Side-chain replacements in a nanobody designed against NIF3

The target is NGG1p interacting factor NIF3, or possibly a single domain of it. Its site combines helical surfaces with neighbouring loops.

Target sequence: MYKLTFYVPETHLENVKNALFAKGAGKVGKYDCCAWQTLGTGQYRPLSGSQPHLGSEGQIETVKEYLVEMVCDDKYLKAVLEELLQVHPYETPAYAAWKIEHHGK

Starting nanobody sequence: DVQLVESGGGLVQPGGSLRLSCAASGFTSSIFKMGWFRQAPGKEREFIGSINIDTGYTFYAVSEKGRFTISRDNSKNTLYLQMNSLRPEDTAVYYCAAAIKGYPPGIEYWGQGTLVTVSS

Modelled complex:
């Protein structure tokens, strides 16, 4: 079993979650659509050559975004990650998946 | 750098259809996705759907599946929204948006919007 996290703006939050659920993410025992989310502040600093359209090179920029966390069985992981990259509003979304020990039934 | 102009809005009866257009001009080679949003009075701007310019992959909001279709004319840099089975709750200003290739957050250009009114 894997833990998946990603960051997404509010405008796409529910639709991205639902797209991943449809691919098999968020199934825990007799429950589906299982996720956790929290609103937070992401930050970055554009470097030389980035051609930022928001903010300026060399300045730290901040954005409001959601951190989303869900679990995903091994057999769904590839399809779930492919779907995330297809539906996410960013060309290079921030995400990670890592293997976890699972003691559920 | 990128300019977006929507057209095709207007008054339509419930159950009717309407096709919106969004013409993109300027530095269009920087665009990696285009999409449609709408904003009803007193509500937040709502995502409708998008298309990846390079792959053609379309993604729709769950609430809009089956009624709305996004398509694109690559030769004219024009995005379309076909809206069918329109309802009074579809009354909103419809916006075209373009997301630019590059570092997050995906920076978007926005059109001025086109009004769609669904009423008898």
């Amino acid at each position: 079993m894997y833990k998946l996290t990603f960051y997404v703006p509010e405008t796409h939050l529910e639709n991205v979650k639902n797209a991943l659920f449809a691919k098999g993410a968020g199934k825990v025992g007799k429950y589906d659509c299982c996720a956790w989310q929290t609103l937070g502040t992401g930050q970055y600093r554009p470097l030389s050559g980035s051609q930022p359209h928001l903010g300026s090179e060399g300045q730290i920029e901040t954005v409001k975004e959601y951190l989303v966390e869900m679990v995903c069985d091994d057999k769904y992981l590839k399809a779930v990650l492919e779907e995330l990259l297809q539906v996410h509003p960013y060309e290079t979304p921030a995400y990670a998946a890592w293997k976890i020990e699972h003691h559920g039934k | 750098d990128v300019q977006l102009v929507e057209s095709g809005g207007g008054l339509v009866q419930p159950g009717g259809s309407l096709r919106l257009s969004c013409a993109a001009s300027g530095f269009t080679s920087s665009i990696f996705k285009m999409g449609w949003f709408r904003q009803a009075p007193g509500k937040e701007r709502e995502f409708i759907g998008s298309i990846n310019i390079d792959t053609g992959y379309t993604f729709y909001a769950v609430s809009e599946k089956g009624r709305f279709t996004i398509s694109r004319d690559n030769s004219k840099n024009t995005l379309y929204l076909q809206m069918n089975s329109l309802r009074p709750e579809d009354t909103a200003v419809y916006y075209c948006a373009a997301a630019i290739k590059g570092y997050p957050p995906g920076i978007e250009y926005w059109g001025q919007g086109t009004l769609v009114t669904v009423s008898s």

Every structure and outcome here is a model's prediction, and none comes from an experiment.

At the start, the binder's three variable loops and its framework share the interface. CDR1 meets the target stretch from Gln86 to Glu91. CDR2 lies on the target helices bearing Asn15, Ala19, Glu83, Gln86 and Val87, and CDR3 reaches target His53, Leu54, Tyr90 and Glu91. The framework covers the area around target His12. Each step alters the binder and is compared with the running best, initially the starting design.

Step 1. The binder with Pro105→Tyr is predicted to be comparable to the running best. Proline in this CDR3 position rests on target Leu54, whereas tyrosine reaches target Tyr44, Val63, Glu65 and Tyr90 and hydrogen bonds to Glu65. Among other shifts, binder Phe47 loses target His12 and binder Phe59 loses target Asn15. Gains and losses may cancel, and proline stays.

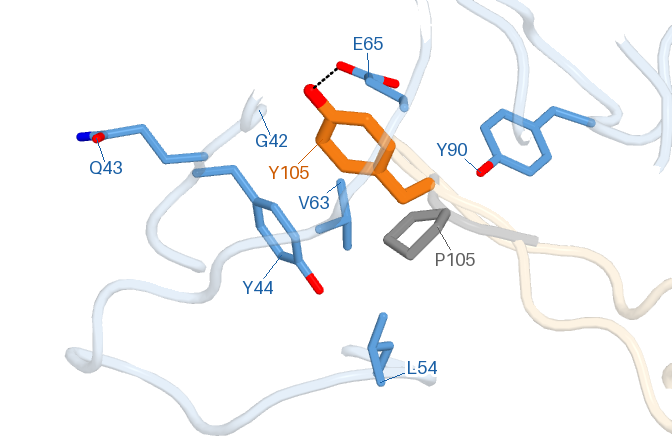
Pro105→Tyr, with the old side chain in gray, the new one in orange, and target residues including Tyr44, Leu54, Glu65 and Tyr90 in blue. These views use one predicted model apiece and draw its polar contacts as dashes; the text follows the consensus of the predictions, so the two can differ.

Step 2. If you make Ile107→Met, predicted binding stays put. Neither side chain keeps a lasting contact with the target from this CDR3 position, so trading one aliphatic group for another probably changes little at the interface. The running best is unchanged.

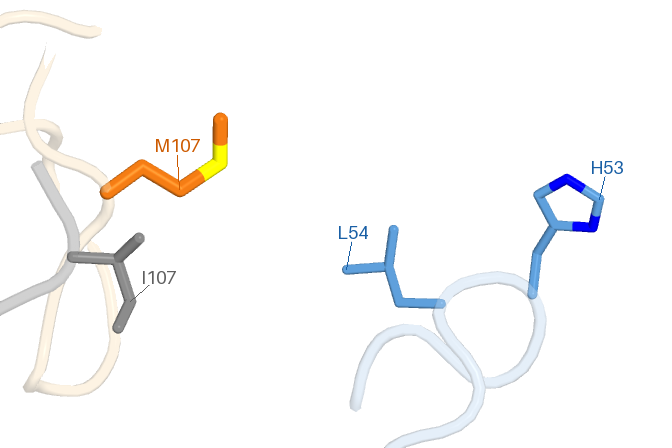
Ile107→Met, shown with target His53 and Leu54.

Step 3. Consider Thr55→His, which worsens modelled binding. This CDR2 threonine only grazes target Gln86, yet with histidine the binder cannot be placed reliably on the target. The ring may be hard for the loop to accommodate, but the contacts do not establish a cause. The replacement is dropped.

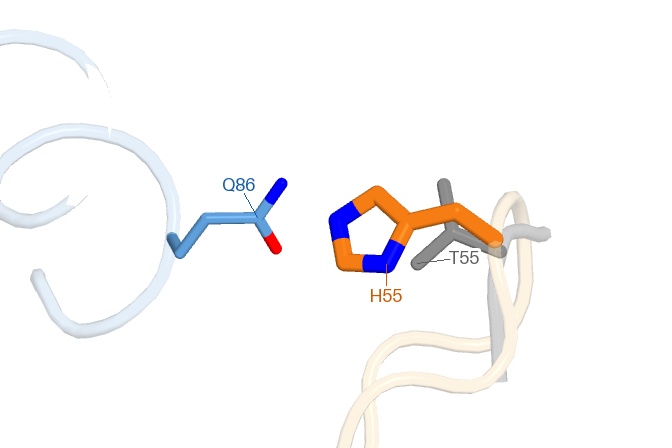
Thr55→His near target Gln86, with the variant laid onto the earlier design's pose.

Step 4. The predicted consequence of Tyr57→Leu is weakened binding. In CDR2, the tyrosine hydrogen bonds to target Glu83 and lies against target Gln86 and Val87. Leucine is hydrophobic but has neither the flat ring nor the hydroxyl, which may be why the variant's position is uncertain. Tyrosine stays.

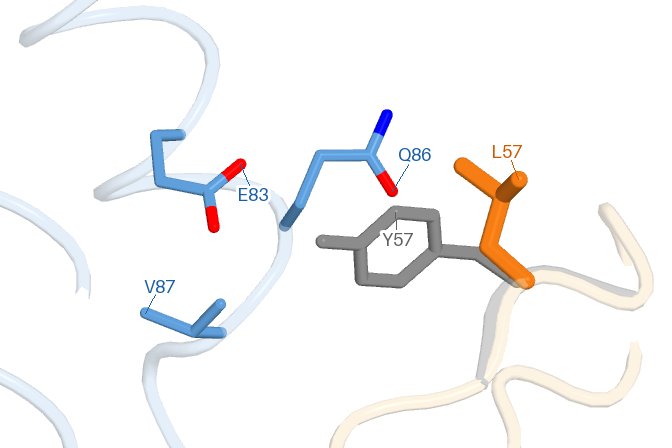
Tyr57→Leu laid onto the earlier design's pose, with target Glu83, Gln86 and Val87.

Step 5. For Lys33→Leu, computed affinity is lower than for the running best. This CDR1 lysine hydrogen bonds to the backbone of target Gln86 and His88, where a helix gives way to a loop. Carbonyl oxygens at the end of a helix are natural partners for an ammonium group, and leucine's side chain cannot donate to them. That loss plausibly explains why no dependable binding geometry emerges, and lysine is kept.

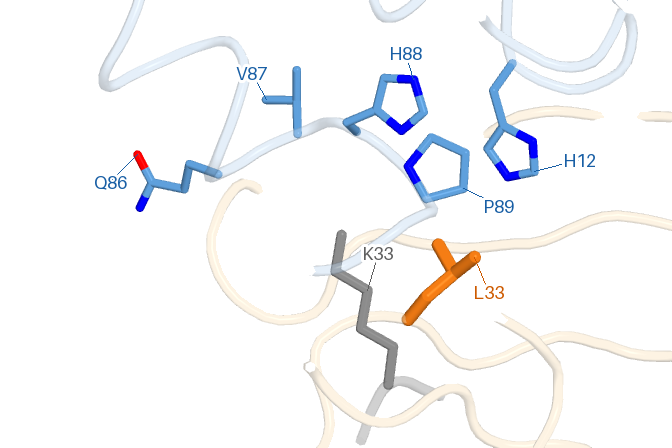
Lys33→Leu, shown with target His12, Gln86, Val87, His88 and Pro89.

Step 6. Tyr57→Arg appears to impair binding in the model. Arginine could in principle pair with target Glu83, the tyrosine's hydrogen bond partner, but the complex is too uncertain to support such a pairing. A complementary charge on a flexible chain seems a poor substitute for a ring seated on the helix. Tyrosine remains.

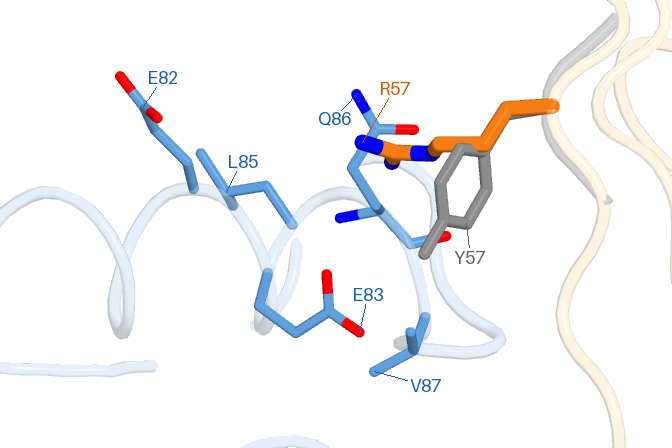
Tyr57→Arg laid onto the earlier design's pose, with target residues including Glu82, Glu83, Gln86 and Val87.

Step 7. The binder with Phe32→Asn is predicted to be weaker than the running best. The CDR1 phenylalanine covers target Pro89, Tyr90 and Glu91. Asparagine, small and polar, probably cannot supply the same packing surface, and the model settles on no trustworthy arrangement. Phenylalanine stays.

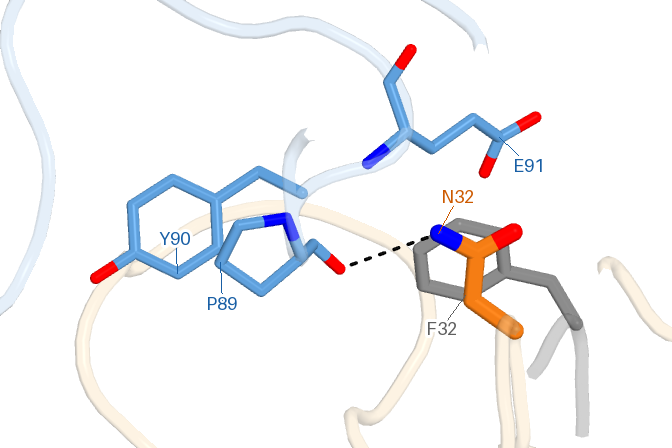
Phe32→Asn, shown with target Pro89, Tyr90 and Glu91.

Step 8. If you make Ile107→Tyr, predicted binding goes up. Where isoleucine has no stable partner, tyrosine lies against target His12 and Pro89, and neighbouring binder Glu108 now meets target His53. Aromatic rings pack well with histidine and proline, and since methionine makes no difference here, ring shape and reach probably matter more than hydrophobicity alone. This variant becomes the running best.

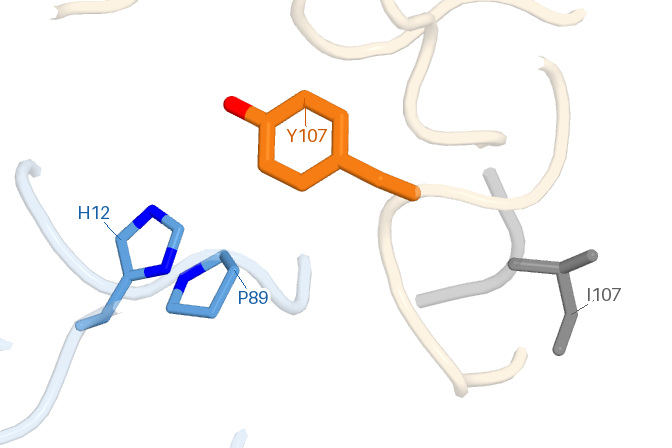
Ile107→Tyr beside target His12 and Pro89, with the old binder laid onto the new pose.

Step 9. Consider Thr55→Ile, which leaves modelled binding about the same. Isoleucine, like threonine, only brushes target Gln86. Elsewhere, binder Asn52 gains a hydrogen bond to the backbone of target Gln86, as does binder Tyr109 to target His53, so new hydrogen bonds in a model need not bring a better result. Threonine is kept.

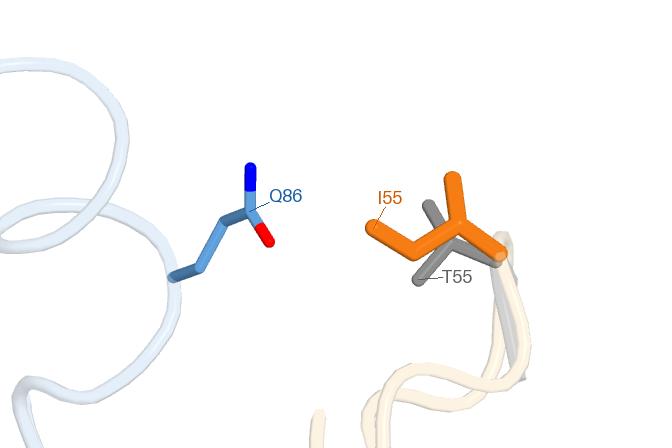
Thr55→Ile, shown with target Gln86.

Step 10. The predicted consequence of Lys101→Arg is strengthened binding. Both CDR3 side chains lie against target Glu91, but arginine also forms a salt bridge, probably because its broad guanidinium group meets the carboxylate more readily. Binder Tyr109 gains a hydrogen bond to target His53, while binder Asp54 comes close to the like charge of target Glu91. Since the Tyr109 bond also appears in the neutral step 9, the salt bridge is the likelier cause. Arg101 joins Tyr107 in the running best.

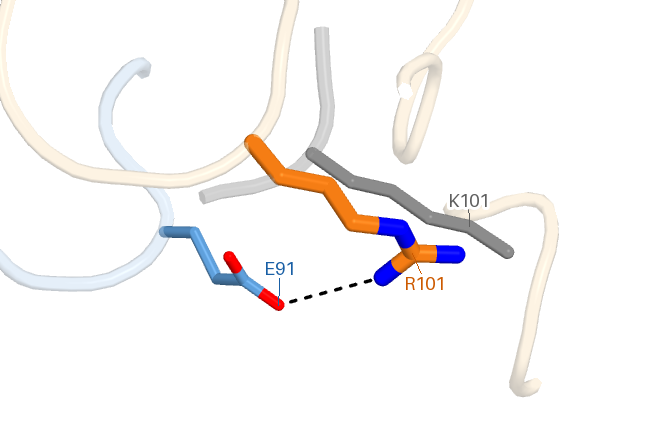
Lys101→Arg, shown with target Glu91.

Step 11. For Tyr57→Asn, computed affinity is far lower than for the running best. The hydrogen bond to target Glu83 disappears, and packing against target Gln86 dwindles to a glancing touch. Asparagine can form hydrogen bonds but seems too short to do so here. Together with leucine and arginine, it suggests that the position needs both a ring and a polar tip, and tyrosine stays.

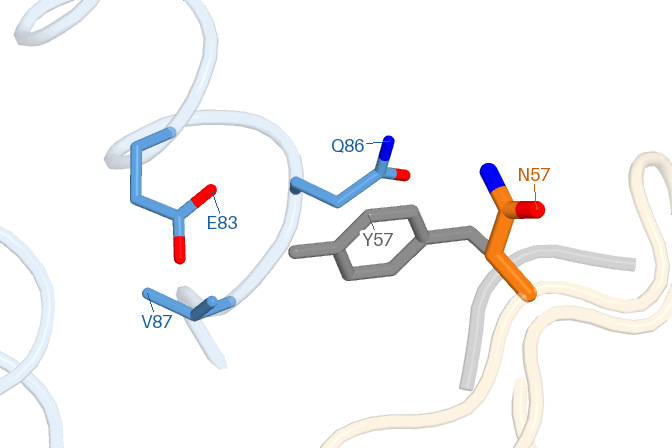
Tyr57→Asn, shown with target Glu83, Gln86 and Val87.

Step 12. Thr55→Ser appears to improve binding in the model. Serine has no more contact with target Gln86 than threonine does, so the effect is probably indirect. Binder Asn52 now hydrogen bonds to both the backbone and the side chain of target Gln86, and binder Asp54 no longer sits close to target Glu91. With histidine worse and isoleucine neutral, a small, unbranched residue may let CDR2 settle more comfortably. Ser55 is carried forward.

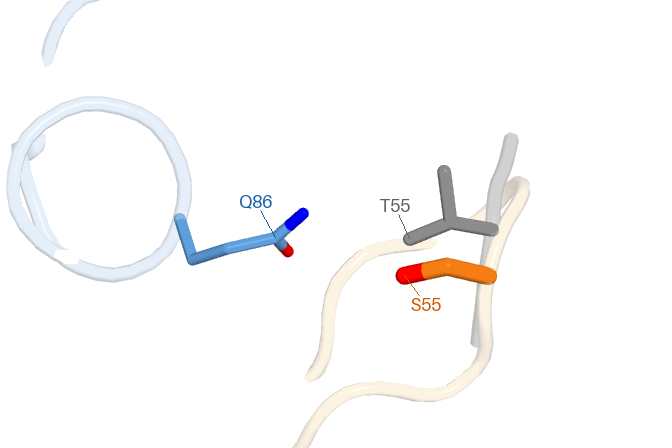
Thr55→Ser, shown with target Gln86.

Step 13. The binder with Phe59→Arg is predicted to be far weaker than the running best. This CDR2 phenylalanine spans target Asn15, Ala19 and Val87, a largely nonpolar patch across the helices. Burying a charge there is likely to be costly, and the variant has no reliable placement. Phenylalanine stays.

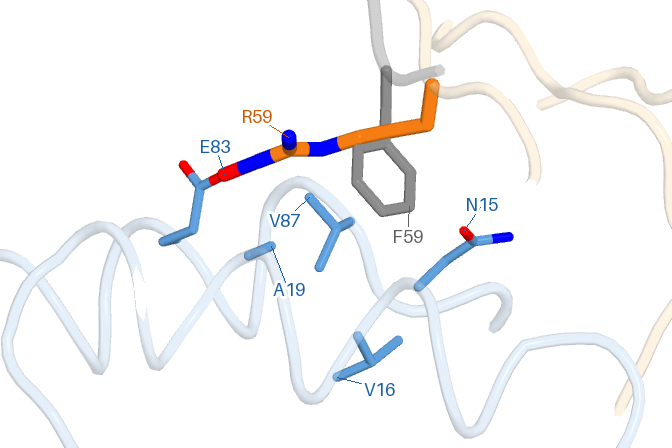
Phe59→Arg, shown with target Asn15, Val16, Ala19, Glu83 and Val87.

Step 14. If you make Glu108→Asp, predicted binding goes down. The CDR3 glutamate leans on target His53. Aspartate keeps that contact, adds a hydrogen bond to it and touches target Leu54, but binder Tyr109 loses its own hydrogen bond to the same histidine. The shorter side chain may gain its contacts at the expense of the wider loop arrangement. Glutamate is kept.

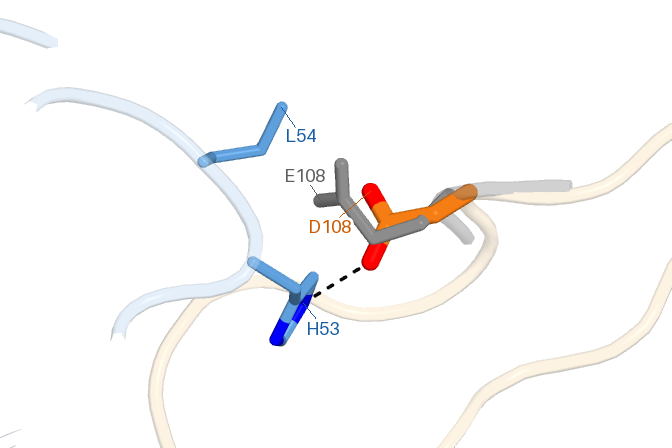
Glu108→Asp, shown with target His53 and Leu54.

Step 15. Consider Pro104→Ser, which greatly worsens modelled binding. Either residue merely skims target Tyr90. Nearby in CDR3, binder Tyr103 loses target Tyr44, while binder Pro105 gains target Tyr90 and binder Glu108 gains target Leu54. These exchanges do not readily explain so large a drop. Proline restricts the backbone and may hold the loop in a useful shape, and it is retained.

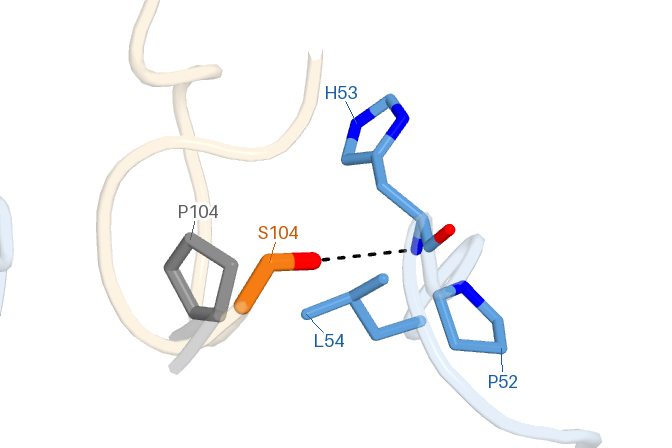
Pro104→Ser, shown with target Pro52, His53 and Leu54.

Step 16. The predicted consequence of Phe59→Leu is severely weakened binding. Leucine keeps a nonpolar group where phenylalanine meets target Asn15, Ala19 and Val87, yet the model cannot position this binder with any assurance. Unwanted charge therefore cannot account for both results at this position, and the patch probably needs the breadth of an aromatic ring. The replacement is dropped.

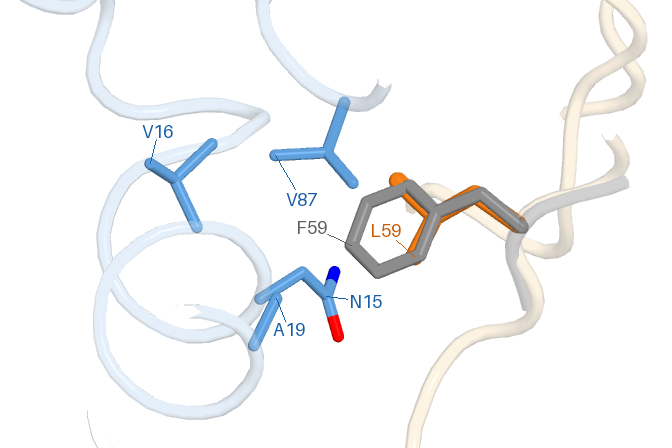
Phe59→Leu, shown with target Asn15, Val16, Ala19 and Val87.

The best design overall is the one from step 12, carrying Thr55→Ser + Lys101→Arg + Ile107→Tyr. It ranks far above the start in predicted binding, although confidence in its modelled interface is only moderate.

Final nanobody sequence: DVQLVESGGGLVQPGGSLRLSCAASGFTSSIFKMGWFRQAPGKEREFIGSINIDSGYTFYAVSEKGRFTISRDNSKNTLYLQMNSLRPEDTAVYYCAAAIRGYPPGYEYWGQGTLVTVSS

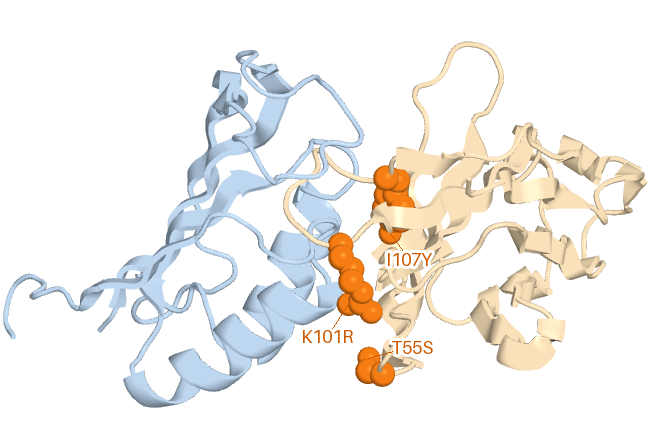
The whole final complex, with the target in pale blue, the binder in pale orange, and the side chains that differ from the start as orange spheres.

Against the target's helices, the predictions favor aromatic side chains. Binder Phe59 covers target Asn15, Ala19 and Val87, while binder Tyr57 lies on target Gln86 and hydrogen bonds to target Glu83. Rings suit the adjoining loops as well, with binder Phe32 against target Tyr90 and Glu91, and binder Tyr107 against target His12 and Pro89.

For polar contacts, they favor binder Lys33 donating to the backbone of target Gln86 and His88, binder Asn52 bonding to target Gln86, and binder Arg101 pairing with target Glu91. Target His53 is served by binder Glu108 and Tyr109 together. A small serine at binder position 55 and a proline at 104 are also preferred, probably for the loop shapes they allow.

The predictions argue against trading the rings at binder positions 32, 57 and 59 for smaller or charged groups, removing the donor at 33, placing histidine at 55, shortening the acid at 108 or loosening the backbone at 104. They also caution against judging a residue by its direct contacts alone, since added contacts can bring no benefit and a residue that scarcely meets the target can matter greatly.